# Design review: a nanobody against Yarrowia YALI0D11125p

Target, YALI0D11125p from Yarrowia (possibly one domain of the protein): MSFPTTPRINSGLLGDFYGKTVRIIGKVESQDGEIVNLDANGPVKVKSDGSDYVVGHFYEVVGKVEGSDQIVGLTATDFGENINPEQVKKLVGYCQKFPSVFGEA

Starting nanobody (VHH): QVQLVESGGGLVQAGGSLRLSCGASGTISRLSAMGWYRQASGKQRELVASIYRNGGTKYADSVKGRFTISRDNAKNTVYLQMNSLKPEDTAVYYCKADERSYGGSSDYWGQGTQVTVSS

Folding the sequences together gives this model.
Amino acid sequence: MSFPTTPRINSGLLGDFYGKTVRIIGKVESQDGEIVNLDANGPVKVKSDGSDYVVGHFYEVVGKVEGSDQIVGLTATDFGENINPEQVKKLVGYCQKFPSVFGEA
Amino acid sequence: QVQLVESGGGLVQAGGSLRLSCGASGTISRLSAMGWYRQASGKQRELVASIYRNGGTKYADSVKGRFTISRDNAKNTVYLQMNSLKPEDTAVYYCKADERSYGGSSDYWGQGTQVTVSS
Repeated sequence: MSFPTTPRINSGLLGDFYGKTVRIIGKVESQDGEIVNLDANGPVKVKSDGSDYVVGHFYEVVGKVEGSDQIVGLTATDFGENINPEQVKKLVGYCQKFPSVFGEA
Repeated sequence: QVQLVESGGGLVQAGGSLRLSCGASGTISRLSAMGWYRQASGKQRELVASIYRNGGTKYADSVKGRFTISRDNAKNTVYLQMNSLKPEDTAVYYCKADERSYGGSSDYWGQGTQVTVSS
């Protein structure tokens, strides 16, 4: 028996995981109060507890998907600036089959 | 490009029901969600209900238990079943589709359908 792990996803997969807890690795583009804008192969808004994120740093955010573009952040780990974006894409962006087209017959 | 056409609005008495439909057409590749928003006269547009690619749903508190969102993938259509309608449900109802792709996102809106709930 294996235990489920929290899936690592990117921006394009948020709709596949609505209501679920996920891991997202992305670079902080900006922070406006409680809303942190990540680039995780596309935009993701993270609602945080007001903690300061460092713009330009990569973070892994564990959070619950609340919309097609946002998560509620539960925890975050600062990975700094020394992250290879192509390695992040390999870890996350290729882990899924192409998403189903919503409304495809 | 995704084009959305709403239907099913109209005039109904309080306590009645309506079913809204929203058909999606055009180049439909990667929708992450579809849903309904409404805008009453003089108010801001607000979420009513959304349905996500995984089948999850989200409702405004004011409509929970009365409205049900559903979809028919064979027809590229999303529905809003509205029961126990109240005068405060009067609004223009808009269909919205969220497209997410690598490196970008797009929102599409329908033209809206009027729902009027009397007395």

Residues are numbered sequentially along each chain, not by an antibody scheme. Nothing was measured in a laboratory: every structure and every outcome here was computed.

## The site

The site on the target comprised a helical stretch from S11 to D16, the adjoining loop residues F17 and Y18, the segments N41 to P43 and E66 to D69, and K89 on another helix.

In the starting binder's CDR2, Y52 lay against target Y18, G67 and S68. Binder R53 formed a salt bridge with target D16, N54 hydrogen-bonded to the target backbone at G15, D16 and Y18, and K58 reached target Y18 and E66. In CDR3, D98 hydrogen-bonded to target S68, R100 to target S11, P43 and S68, and Y102 rested against target N41. Each mutant was built on the baseline, meaning the best design up to that point, and compared with it.

## The CDR loops around target G15 and N41

With M34V+S105A engineered into the binder, the target was predicted to find it a tighter partner. Position 34 in CDR1 made no lasting target contact as either residue. In CDR3, S105 had only grazed target P43, whereas alanine settled against it, a reasonable match for the nonpolar proline ring. The pose also shifted, and binder S32 and R53 gained hydrogen bonds to the backbone of target G15 and G12, respectively. Neither mutation could be credited alone, and both entered the baseline.

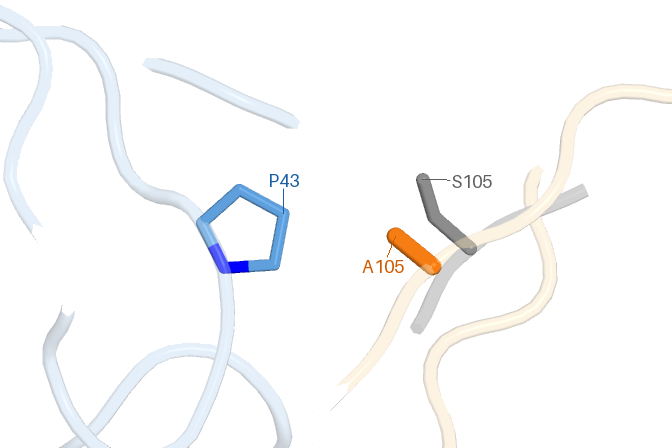
S105A beside target P43, with the old side chain in gray, the new one in orange and target residues in blue. These views use one predicted model apiece and draw its polar contacts as dashes; the text counts only contacts that most of the models share.

Carrying S32I+G103N, the binder was expected to attach less firmly. In CDR1, isoleucine touched target G15 and S68 but could not replace serine's hydrogen bond to G15. In CDR3, N103 lost the backbone-to-backbone bond that glycine had made with target N41. Binder R100 also gave up its bonds to target S11 and P43, and Y102 left target N41. New contacts from binder N54 and R100 apparently did not compensate, and the pair was dropped.

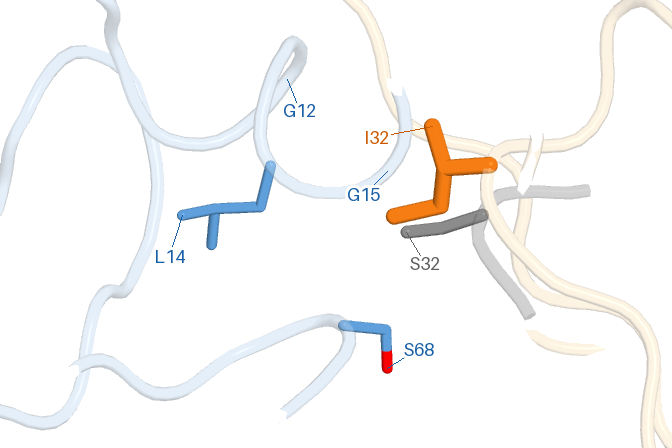
S32I with target G12, L14, G15 and S68.

After Y52Q, the binder showed a large loss in predicted affinity relative to the baseline. The tyrosine in CDR2 had covered target Y18, G67 and S68, and the glutamine mutant could not be placed reliably. A flexible, polar side chain was probably a poor substitute for a broad, flat ring on this patch.

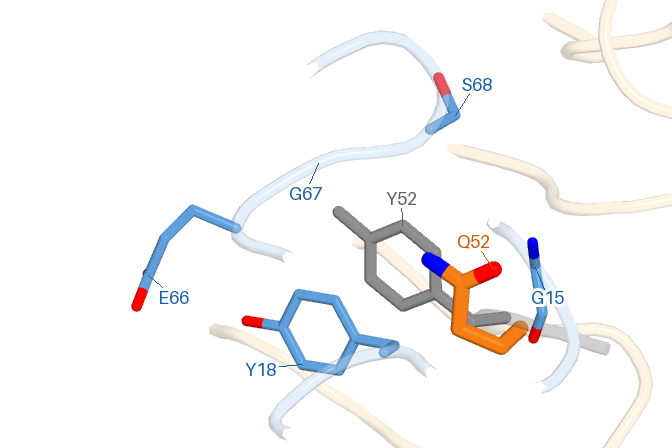
Y52Q laid onto the earlier design's pose, with target G15, Y18, G67 and S68.

The computed outcome of Y102D was a large loss of binding. Binder Y102 had lain against target N41 and K89 and hydrogen-bonded to the lysine. Aspartate might have been expected to pair with that positive charge, but no trustworthy pose emerged to show whether it did. The baseline kept its tyrosine.

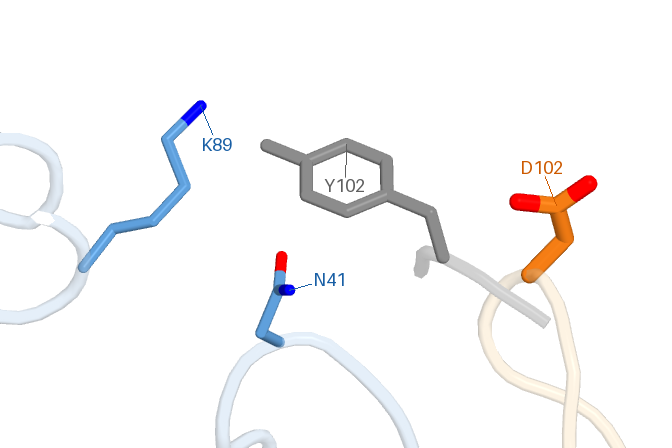
Y102D laid onto the earlier design's pose, with target N41 and K89.

As for S32G, the binder was modelled as binding far more loosely, and its position on the target became uncertain. Glycine removed the hydroxyl available for bonding to the backbone of target G15 and may also have made CDR1 more flexible.

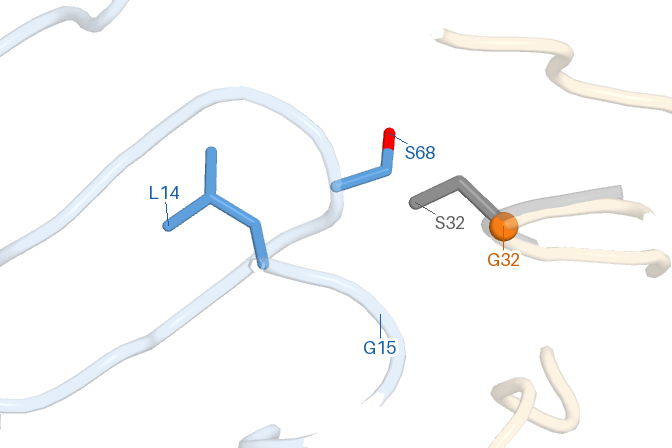
S32G with target L14, G15 and S68.

With R53S+G103N built in, the target was predicted to find the binder a looser partner. Binder R53 had bonded to the backbone of target G12 and G15 and formed a salt bridge with target D16; serine offered only a hydrogen bond to D16. N103 merely brushed target N41. Binder R100 picked up a salt bridge to target D16, but S32 and N54 lost their bonds to target G15, and Y52 lost touch with target S68. The cost could not be divided between the two mutations, and neither was kept.

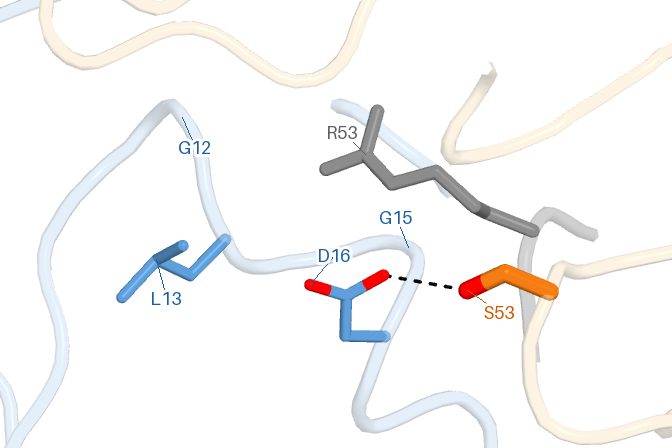
R53S with target G12, L13, G15 and D16.

Carrying G103F alone, the binder was expected to hold the target less firmly. The backbone bond to target N41 disappeared, and the ring found no stable partner, although binder R100 added contact with target S68. Glycine may have allowed a backbone shape, or a close approach, that residues with side chains could not match.

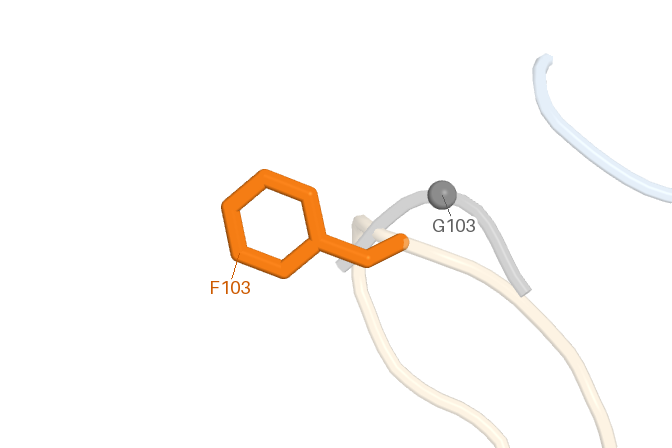
G103F, with the old binder laid onto the new pose and no target residue close enough to be drawn.

## The contacts with target Y18 and S68

After Y52F, the binder showed a gain in predicted affinity over the baseline. Phenylalanine covered the same target residues as tyrosine: Y18, G67 and S68. Taken with Y52Q, this suggested that the ring mattered and the hydroxyl was dispensable. The unchanged contacts did not explain the gain, though partly burying an unpaired hydroxyl can carry a cost. F52 joined the baseline.

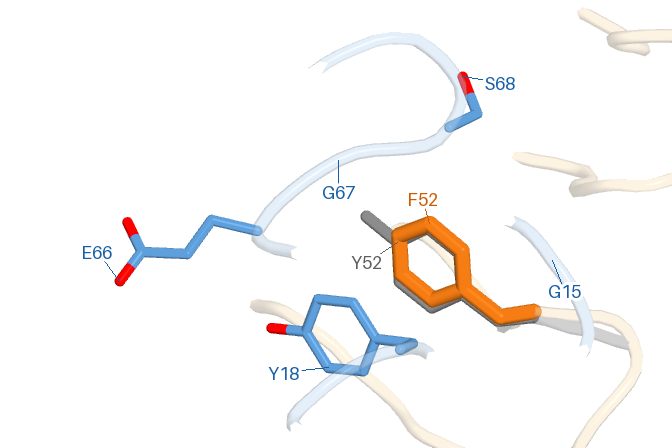
Y52F with target G15, Y18, G67 and S68.

The modelled outcome of R100S was a large loss of binding. This CDR3 arginine had tied three target segments together, bonding to S11 and to the backbone of P43 and S68 while lying against D69. Serine touched only target G12, and binder G103 lost its bond to target N41 as well. Arginine's reach and its several hydrogen-bond donors probably supported the whole loop.

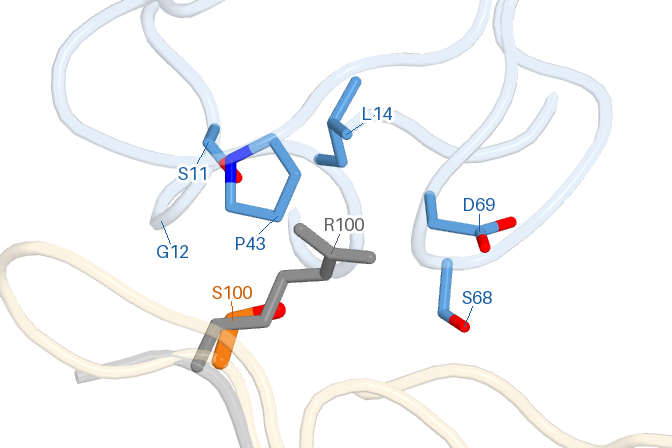
R100S with target S11, G12, P43, S68 and D69.

As for N54I+G103Y, the prediction was for much looser binding. Binder N54 had bonded to the backbone of target G15, D16 and Y18, and G103 to that of target N41. The mutant gave no dependable pose. Losing an amide at one position and gaining bulk at the other could each have contributed.

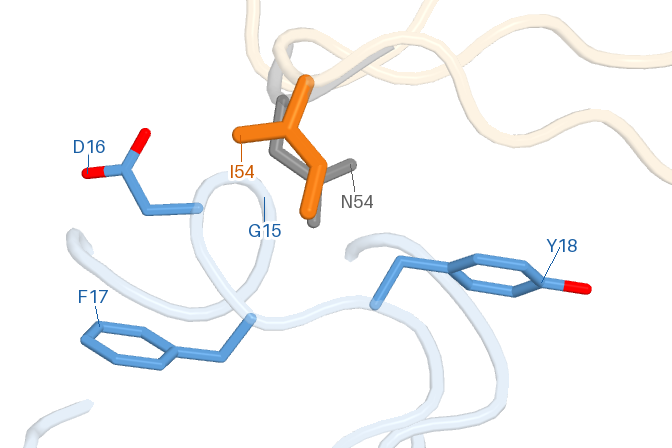
N54I with target G15, D16, F17 and Y18.

## CDR3 near target K89 and CDR2 near target D16

With G103D introduced, the target was predicted to find the binder a far looser partner. Aspartate made no sustained contact, and the bond to target N41 was lost; a new bond from binder R100 to the backbone of target S11 did not offset this. Polar, aromatic and acidic replacements had now all broken the N41 bond, pointing to a need for glycine itself.

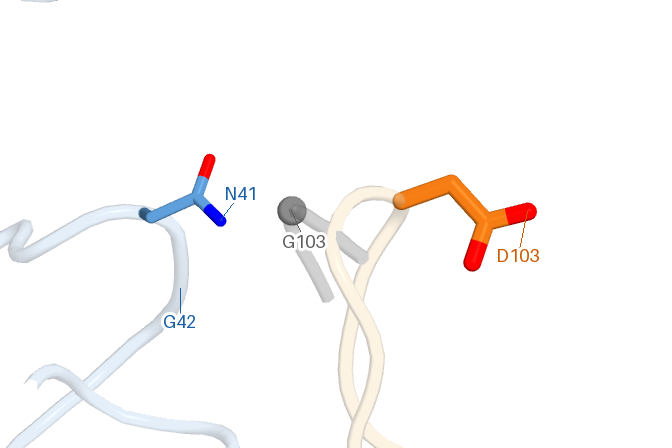
G103D with target N41 and G42.

Carrying Y102D, this time on the F52 baseline, the binder was expected to attach more firmly. Here Y102 had only skimmed target N41 and K89, whereas aspartate hydrogen-bonded to N41 and formed a salt bridge with K89. The same mutation had fared much worse alongside Y52. Tyrosine 102 had been better engaged in that design and so perhaps had more to lose, but the contacts did not fully explain the reversal. D102 was carried forward.

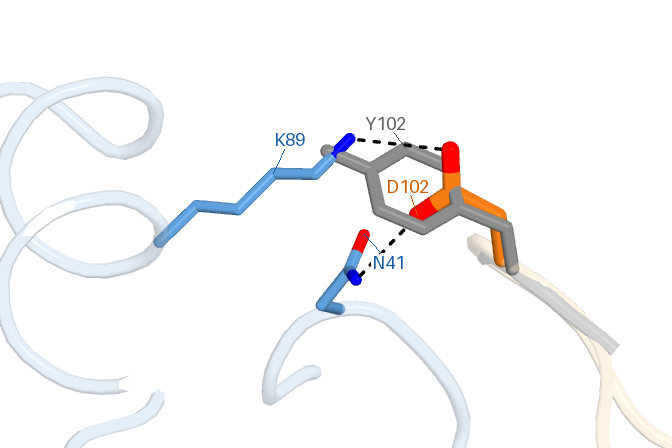
Y102D with target N41 and K89.

After N54T, the binder showed a steep fall in predicted affinity, and no convincing pose was found. Threonine is polar, but it is shorter than asparagine and branches next to the backbone. It probably could not reproduce the amide's bonds to the target backbone at D16 and Y18.

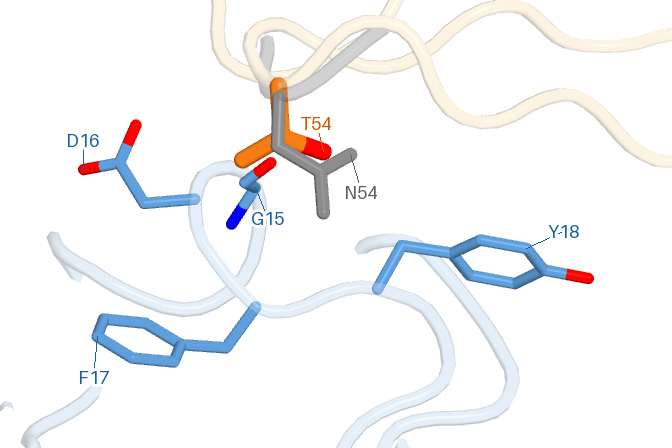
N54T laid onto the earlier design's pose, with target G15, D16, F17 and Y18.

The computed outcome of N54V was a large loss of binding. The pose shifted, and valine made no lasting target contact in place of the bonds to target G15, D16 and Y18. Like isoleucine and threonine, it lacks the amide and is branched, so either feature could have been responsible.

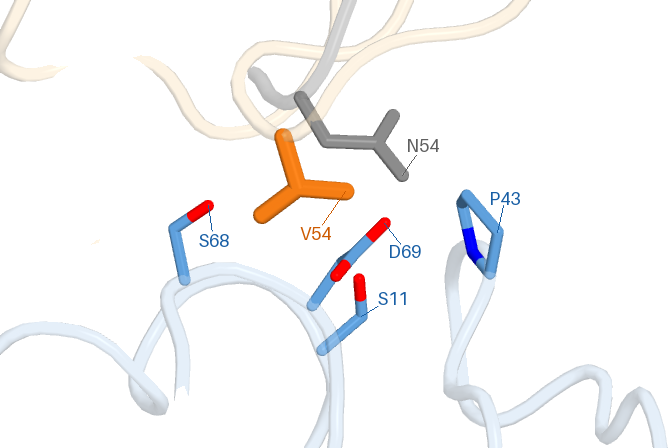
N54V, with the old binder laid onto the new pose and target S11, P43, S68 and D69 drawn.

As for D102L, the binder was modelled as binding more loosely. Leucine still lay against target N41 but could make neither the hydrogen bond to it nor the salt bridge to target K89. In this background, aspartate's charge and polarity seemed to be worth more than nonpolar contact.

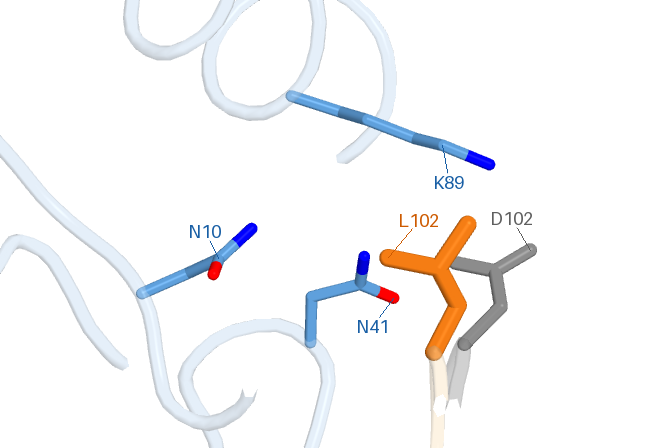
D102L with target N10, N41 and K89.

With F52Y+D102F engineered in, the target was predicted to find the binder a much looser partner. Y52 kept the ring's contacts with target Y18, G67 and S68. F102 rested against target N41 and K89 without aspartate's polar bonds. The pair undid two earlier gains, and each mutation's share of the loss was unknown.

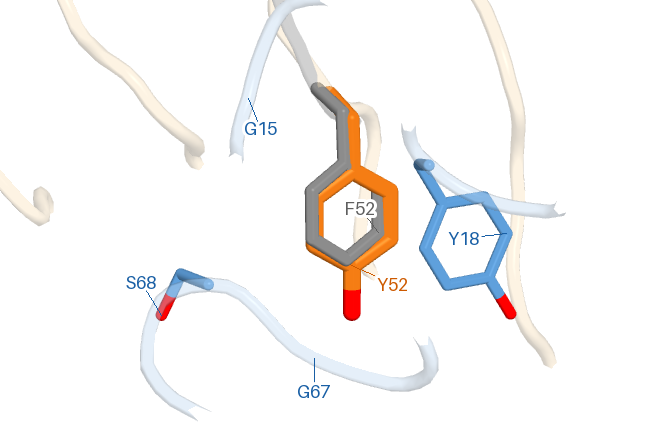
F52Y with target G15, Y18, G67 and S68.

Carrying N54R+D98T, the binder was expected to attach far less firmly. The mutations replaced both the asparagine that bonded to the target backbone and the CDR3 aspartate that hydrogen-bonded to target S68. No reliable pose resulted. Since other changes at position 54 had been very costly alone, this mutant said little about D98.

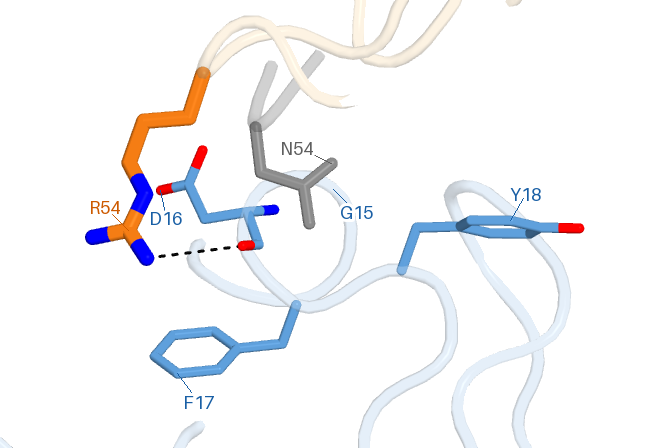
N54R with target G15, D16, F17 and Y18.

## The CDR3 and CDR1 flanks

After G104S, the binder showed roughly the same predicted affinity as the baseline. Glycine had lightly touched target N41, G42 and P43, and serine did the same with G42 and P43. This CDR3 position apparently had room for a small side chain but gained nothing from it, so G104 stayed.

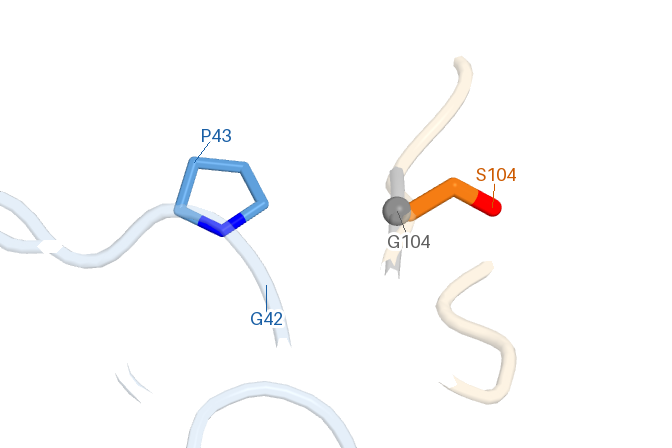
G104S with target G42 and P43.

The modelled outcome of S32L was a large loss of binding. Leucine lay against target G15 without serine's hydrogen bond, and binder R100 lost its bond to the backbone of target P43. With both glycine and larger nonpolar residues faring worse, position 32 appeared to need a small hydrogen-bonding side chain.

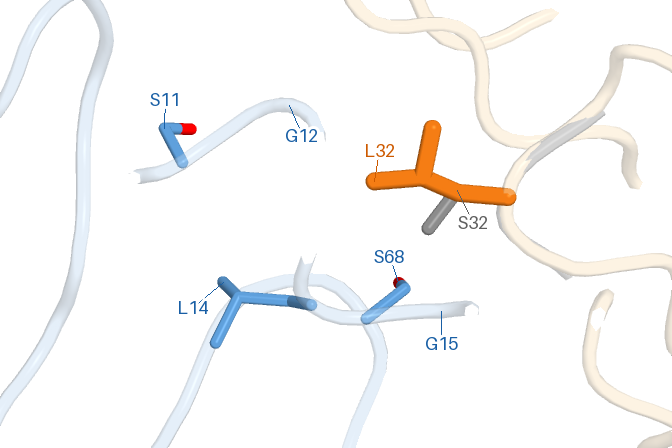
S32L with target S11, G12, L14, G15 and S68.

## The resulting design

The best design overall carried M34V+Y52F+Y102D+S105A. It was predicted to bind far better than the starting nanobody, and its interface was modelled with confidence.

Final sequence: QVQLVESGGGLVQAGGSLRLSCGASGTISRLSAVGWYRQASGKQRELVASIFRNGGTKYADSVKGRFTISRDNAKNTVYLQMNSLKPEDTAVYYCKADERSDGGASDYWGQGTQVTVSS

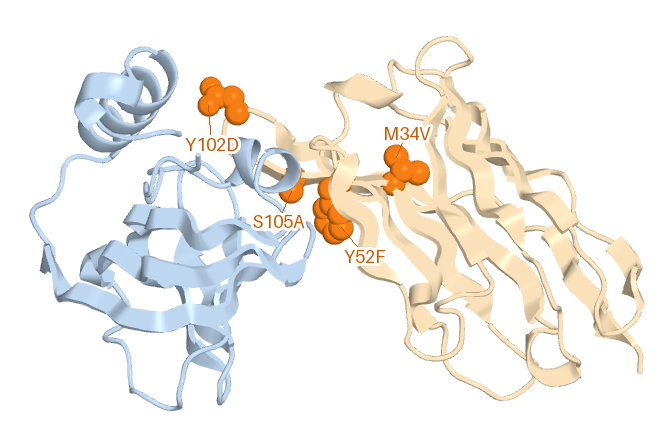
The whole final complex, with the target in pale blue, the binder in pale orange and the side chains that differ from the start as orange spheres.

## What this target wants from a binder

The predictions favored precise hydrogen bonds to the target's backbone from G12 to Y18. On the binder, that meant serine at 32 and asparagine at 54. Arginine at 53 added a salt bridge to target D16, though it was only replaced as part of a pair. The target patch of Y18, G67 and S68 favored an aromatic ring at binder position 52, with phenylalanine ahead of tyrosine.

In CDR3, the predictions favored arginine at 100 to span target S11, P43 and S68, and glycine at 103 to meet the backbone of target N41. Aspartate at 102 suited target N41 and K89, but it helped only alongside F52, so it needs rechecking in any new background. Binder A105, against target P43, and V34 were favored as a pair, and position 104 tolerated serine. Binder K58 and D98 held their contacts but were never tested alone.

The changes the predictions disfavored were glycine or nonpolar bulk at binder position 32, glutamine at 52, branched residues at 54, a short side chain at 100, nonpolar replacements for D102, and every substitution tried at 103.